The starting design was an antibody Fv set against UDP-N-acetylmuramoyl-tripeptide--D-alanyl-D-alanine ligase, or possibly one domain of it, from unclassified Candidatus Bipolaricaulota. It lay across a charged helix and a neighbouring strand, with the light chain (LC) making more of the contact than the heavy chain (HC).

Target sequence: MRRRAVLLGDMLDLGPREGELHREAVSLMVRMGVDVLYAYGPRTSRAWNAVWKGEGMASEELDPLLERIREDLRGAPALLLVKGSRGMALERAVEALRE

Starting design: VH: DVQLQESGPSLVKPSQTLSLTCSVTGDSVRSRYWSWIRKFPGNRLEYMGFVRYGDFTYYNPSLKSRISITRDTSKNQYYLDLNSVTTEDTATYYCANRAGGYWGQGTLVTVSA VL: DIVLTQSPATLSVTPGNSVSLSCRASQSIGDNLHWYQQKSHESPRLLIKYASKSISGIPSRFSGSGSGTDFTLSINSVETEDFGMYFCQQLVQTLRTFGGGTKLEIK

Numbering is sequential along each chain rather than by an antibody scheme, and residues without an HC or LC label belong to the target. All structures and effects here were computed by prediction, not measured.

On the helix, HC Tyr33 hydrogen-bonded to Asp63, while HC Arg98 and LC Arg96 formed salt bridges with Glu67. LC Asp31 paired with Arg68, and LC Lys53 with Asp72. The third LC loop followed the strand from Met57 to the loop at Glu61. Each step was compared with the working design, the best one up to that point.

Step 1 made the replacements LC K49R and LC Y50E. LC Lys49 had formed a salt bridge with Glu71, close to the like-charged Arg74, and LC Tyr50 had rested against Arg68 and Glu71. Predicted affinity was far lower. The variant could not be placed reliably, so its contacts were unknown. Trading an aromatic ring for a carboxylate beside Glu71 may have been costly.

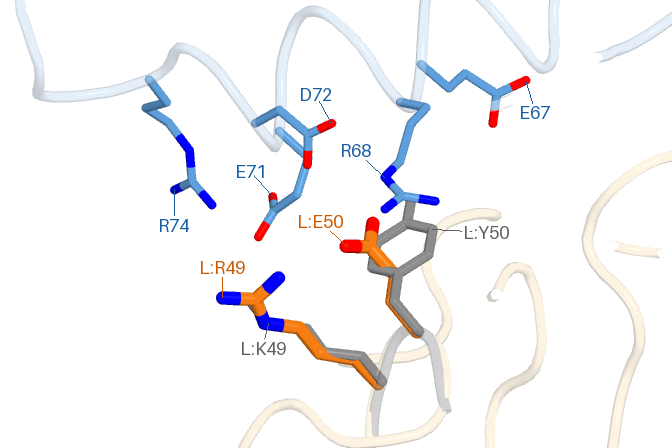
LC K49R and LC Y50E, laid onto the earlier pose, are shown near Arg68, Glu71 and Arg74, with old side chains gray, new ones orange and target residues blue. In every panel, a dashed line is a polar contact in that particular model; the description keeps to bonds found in a majority of the models.

Step 2 tried LC V92F and LC T94Y. LC Val92 had touched Met57 and bonded through its backbone to Ser59, while LC Thr94 hydrogen-bonded to Glu61. The pair was predicted to diminish binding sharply. Again no trustworthy pose emerged. Two large rings may have been too much for a loop lying so near the target.

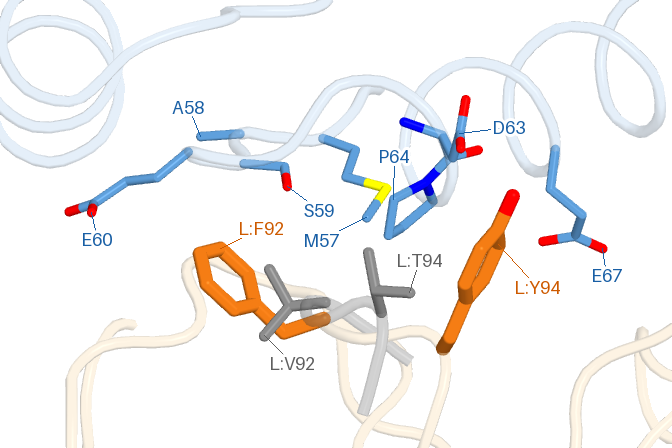
LC V92F and LC T94Y are shown with Met57, Ser59 and Pro64.

Step 3 introduced LC G30N and LC Q93K. LC Gly30 had no consistent contact, and LC Gln93 only grazed Glu61 and Pro64. Predicted affinity was higher, and both replacements entered the working design. LC Asn30 lay against Trp48, while LC Lys93 remained marginal, though its charge may have suited the nearby Glu61. Elsewhere, HC Arg52 lost an unfavourable approach to Arg92, and the backbone bond to Ser59 disappeared. Neither replacement could be credited alone.

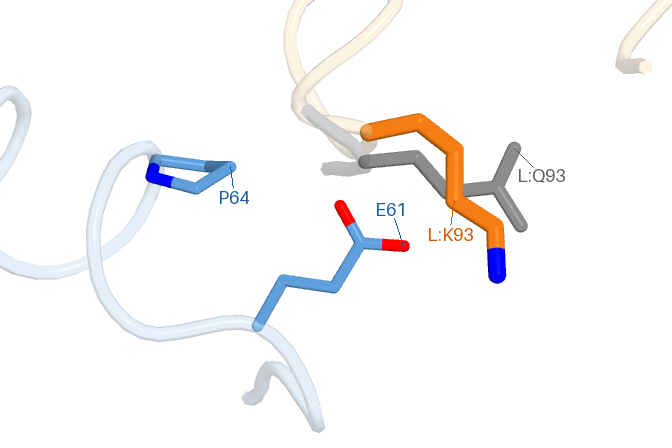
LC Q93K is shown beside Glu61 and Pro64.

Step 4 combined HC R98N with LC S54L. HC Arg98 had leaned on Glu67 and formed a salt bridge with it; LC Ser54 had no steady partner. The combination was predicted to boost binding and was kept. HC Asn98 hydrogen-bonded to Glu67, and LC Leu54 stayed clear of the target. The HC gained a backbone bond from HC Ser31 to Arg70, a salt bridge from HC Arg32 to Glu71, and contact between HC Phe50 and Asp63. Meanwhile LC Lys49 and LC Tyr50 released Glu71. The shorter side chain plausibly let the HC settle closer, so that giving up one salt bridge allowed a broader interface.

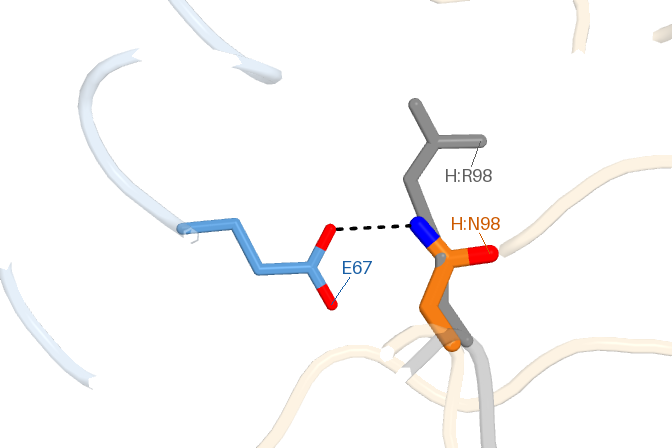
HC R98N is shown with Glu67.

In step 5 the replacements were HC N98S and LC N32E. HC Asn98 had bonded to Glu67, and LC Asn32 had touched Met57 and hydrogen-bonded to Arg68. Predicted affinity fell steeply. LC Glu32 kept the Met57 contact and made a salt bridge with Arg68, but HC Ser98 scarcely reached Glu67. Serine was probably too short, and a second acid next to LC Asp31 may have carried its own cost.

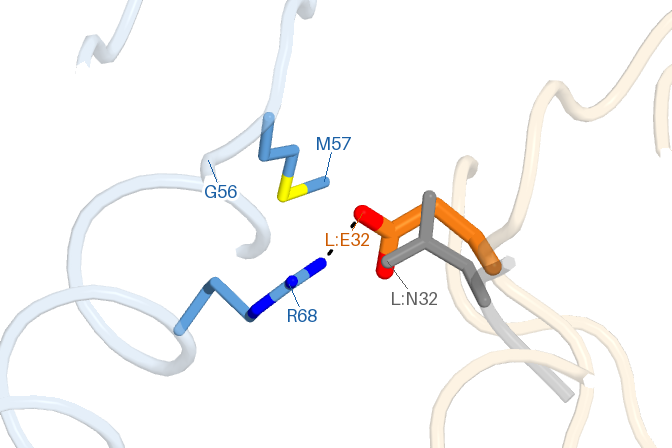
LC N32E is shown with Gly56, Met57 and Arg68.

Step 6 tested HC Y33D and LC D31E. HC Tyr33 had covered Asp63 and Glu67, hydrogen-bonding to the former, and LC Asp31 had paired with Arg68. These changes were predicted to diminish binding. The antibody adopted a different pose, with HC Asp33 just brushing Trp48 and LC Glu31 lacking a steady partner. Repulsion between the new aspartate and the acidic helix was a likely contributor.

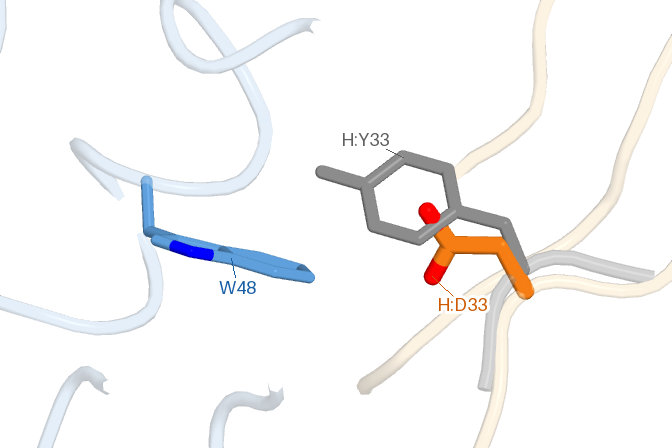
HC Y33D is shown near Trp48, with the old binder laid onto the new pose.

Step 7 paired HC Y53R with HC N98R. HC Tyr53 had rested on Ala96 and Glu99, and HC Asn98 had bonded to Glu67. Predicted affinity was lower. The arginines formed salt bridges with Glu99 and Glu67 respectively, and LC Lys49 regained Glu71, but the contacts that HC Ser31, HC Arg32 and HC Phe50 had gained in step 4 vanished. That reversal supported the idea that a long side chain at HC position 98 held the HC away.

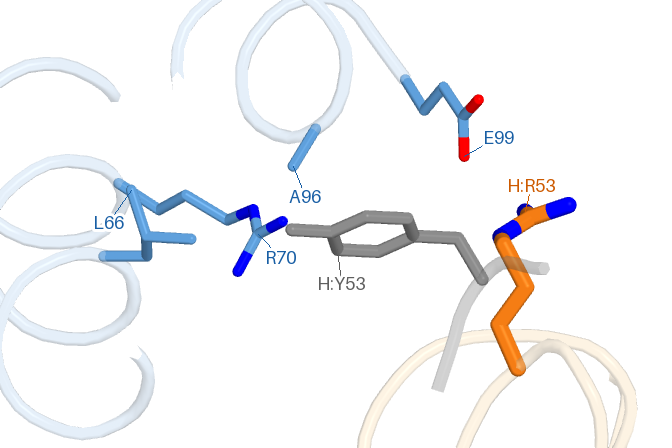
HC Y53R is shown among Leu66, Arg70, Ala96 and Glu99.

Step 8 made HC F50P and LC Y50F. HC Phe50 had lain against Asp63, and LC Tyr50 against Arg68. The result was lower predicted affinity. LC Phe50 preserved its contact, and HC Tyr53 gained a bond to the backbone of Ala96. However, HC Pro50 lost Asp63, as did HC Tyr33 and HC Arg52, the latter giving up a salt bridge. Proline may have disturbed the whole cluster around that aspartate.

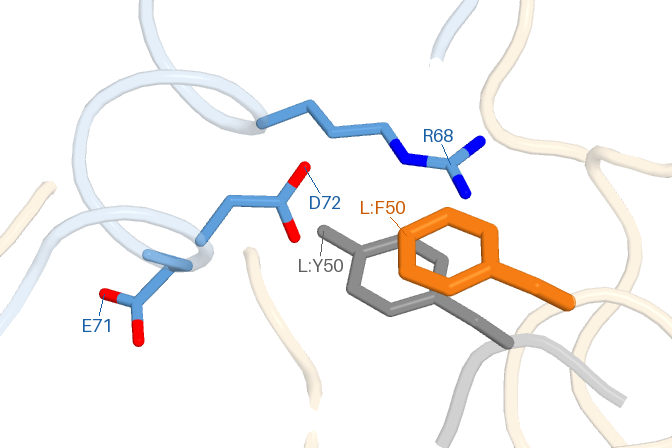
LC Y50F is shown with Arg68, Glu71 and Asp72.

Step 9 brought in HC R30P and HC R52Q. HC Arg30 had no regular contact, whereas HC Arg52 was paired with Asp63. The replacements were predicted to diminish binding. HC Pro30 made no steady contact either, and HC Gln52 hydrogen-bonded to Arg92 instead. HC Arg32 switched from Glu71 to Glu99, coming near the like-charged Arg70. Losing the positive charge at Asp63 may have loosened the HC's hold.

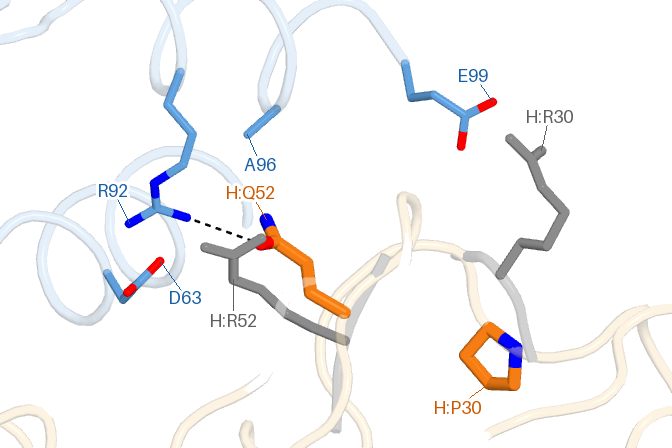
HC R52Q and HC R30P are shown with Asp63, Arg92, Ala96 and Glu99.

Step 10 tried HC R52I and LC T94N. Besides the HC Arg52 bridge to Asp63, this involved LC Thr94, which had touched Pro64 and bonded to Glu61 through both backbone and side chain. Predicted affinity was much lower. The pose shifted, HC Ile52 found no partner, and LC Asn94 kept the backbone bond but lost the side-chain bond and Pro64. HC Arg32 and HC Ala99 also left Glu71. Weakening two anchors together probably explained the size of the drop.

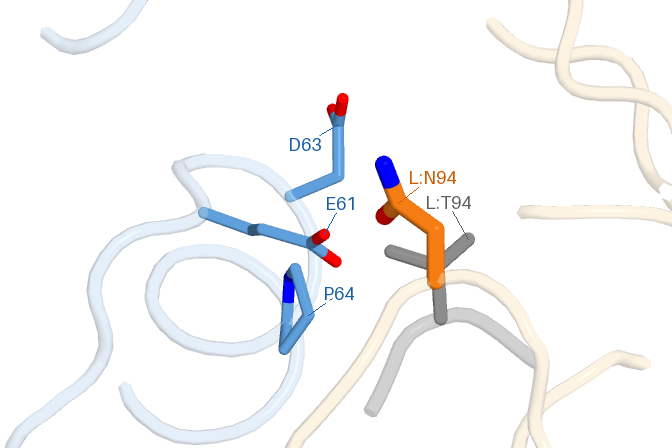
LC T94N is shown with Glu61, Asp63 and Pro64.

Step 11 combined HC R30T and LC V92L. HC Arg30 had no steady partner, and LC Val92 by now only skimmed Met57, Ser59 and Pro64. This was predicted to boost binding, and both replacements were carried forward. HC Thr30 remained off the target, while LC Leu92 added a light touch on Ala58. Leucine may have filled the space a little better, but the contacts did not really explain the gain.

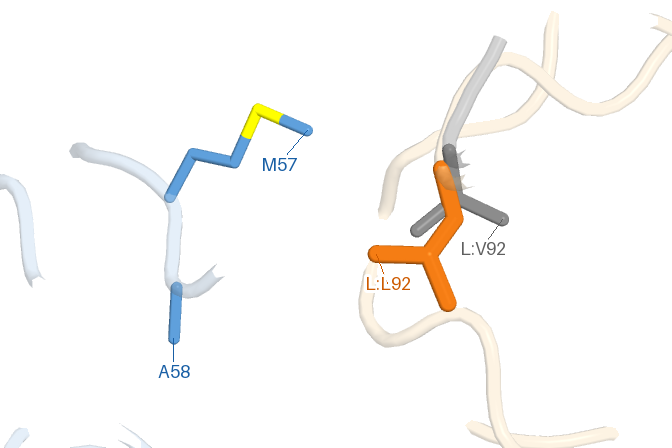
LC V92L is shown beside Met57 and Ala58.

Step 12 made HC S31N and LC L91V. HC Ser31 had bonded to Arg70 through its backbone, and LC Leu91 had grazed Met57 and Pro64. Predicted affinity was about the same, so the working design stood. Both new residues kept those contacts, as might be expected of a backbone bond and a marginal touch. LC Asp31 and LC Asn32 lost their bonds to Arg68 without evident net cost.

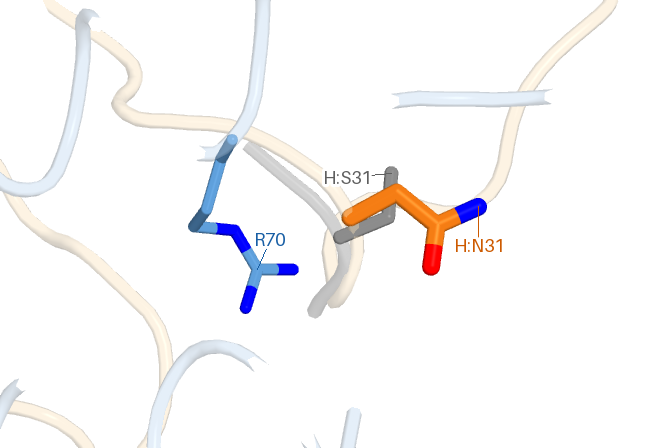
HC S31N is shown with Arg70.

Step 13 tested HC R32H and HC Y53S. HC Arg32 had bridged to Glu71 while pressing against the like-charged Arg74, and HC Tyr53 had covered Arg70, Ala96 and Glu99. Predicted binding hardly changed, and neither replacement was kept. HC His32 only brushed Arg70, and HC Ser53 Glu99; HC Ser31 and HC Ala99 lost contacts too. LC Lys49 and LC Tyr50 returned to Glu71, which perhaps compensated.

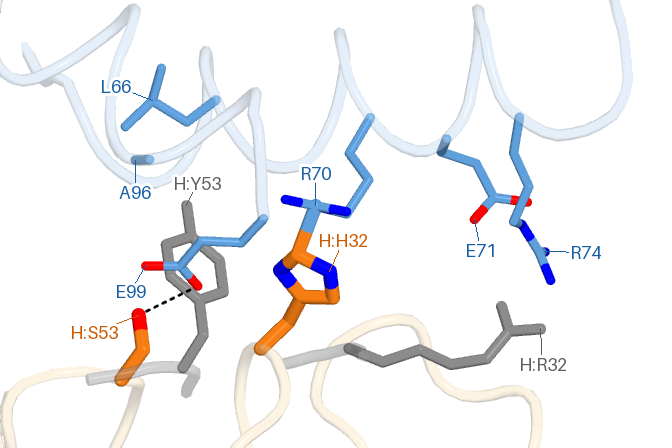
HC Y53S and HC R32H are shown with Arg70, Glu71, Arg74, Ala96 and Glu99.

Step 14 restored two starting residues with HC N98R and LC K93Q. HC Asn98 had bonded to Glu67, and LC Lys93 had lightly touched Glu61 and Pro64. Together they were predicted to diminish binding greatly. HC Arg98 remade its salt bridge, but the pose shifted, and HC Ser31 and HC Arg32 lost Arg70 and Glu71, as in step 7. LC Gln93 stayed marginal, so any contribution from the lost charge was uncertain.

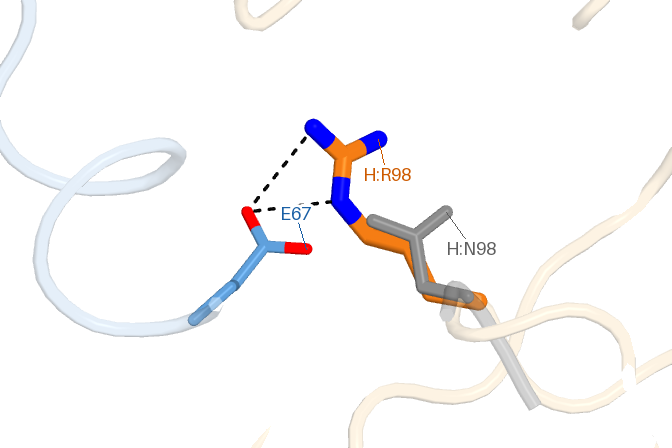
HC N98R is shown with Glu67.

Step 15 paired HC S31N with HC Y53S, replacing the serine whose backbone bonded to Arg70 and the tyrosine lying over Arg70, Ala96 and Glu99. Predicted affinity was essentially unchanged, and the working design stayed. HC Asn31 retained the backbone bond, while HC Ser53 had no steady contact. Taken with step 13, this suggested that the ring added little despite the surface it covered.

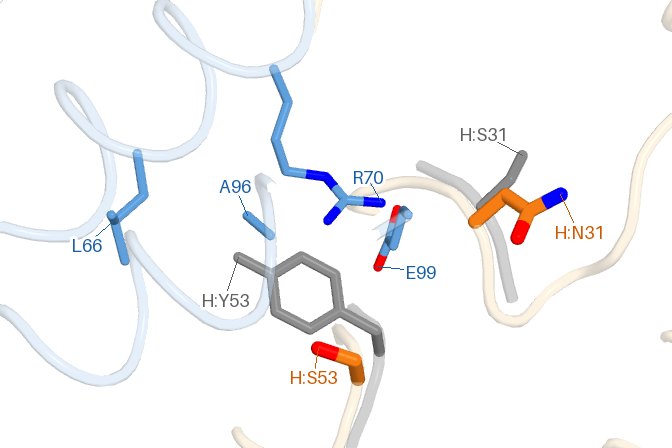
HC Y53S and HC S31N are shown with Leu66, Arg70, Ala96 and Glu99.

The best design overall was the one from step 11, carrying HC R30T and R98N with LC G30N, S54L, V92L and Q93K. Its predicted affinity was far higher than that of the start, and its interface was modelled with confidence.

Final design: VH: DVQLQESGPSLVKPSQTLSLTCSVTGDSVTSRYWSWIRKFPGNRLEYMGFVRYGDFTYYNPSLKSRISITRDTSKNQYYLDLNSVTTEDTATYYCANNAGGYWGQGTLVTVSA VL: DIVLTQSPATLSVTPGNSVSLSCRASQSINDNLHWYQQKSHESPRLLIKYASKLISGIPSRFSGSGSGTDFTLSINSVETEDFGMYFCQQLLKTLRTFGGGTKLEIK

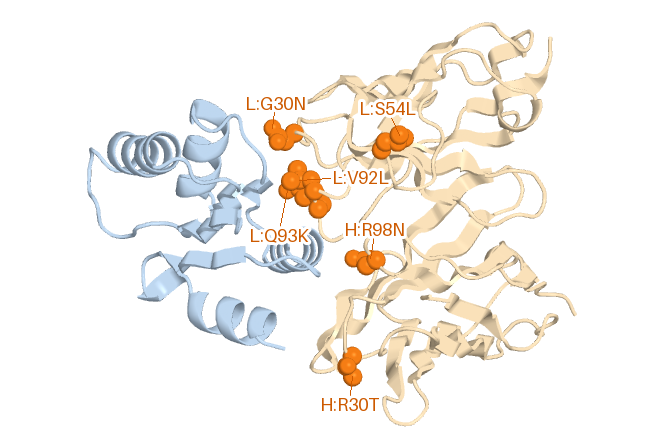
The whole final complex is shown with the target pale blue, the binder pale orange and the side chains that differ from the start as orange spheres.

The predictions favoured a binder that held the acidic face of the helix with both chains, although paired replacements left individual contributions uncertain. Asp63 was best served by aromatic rings at HC positions 33 and 50 and a positive charge from HC Arg52. Glu67 suited a medium-sized hydrogen-bond donor, HC Asn98, alongside the salt bridge from LC Arg96. Glu71 could be met by either HC Arg32 or LC Lys49. On the LC side, the favoured arrangement kept the LC Tyr50 ring against Arg68, a neutral LC Asn32 by Met57, an aliphatic residue at LC position 92 and the compact, hydroxyl-bearing LC Thr94 at Glu61. HC positions 31 and 53 appeared more tolerant.

The predictions disfavoured variants with acids at HC position 33 or LC positions 32 and 50, large rings at LC positions 92 and 94, proline at HC position 50, a neutral residue at HC position 52, or arginine or serine at HC position 98. An added salt bridge was no guarantee of higher predicted affinity, particularly when neighbouring contacts were lost with it.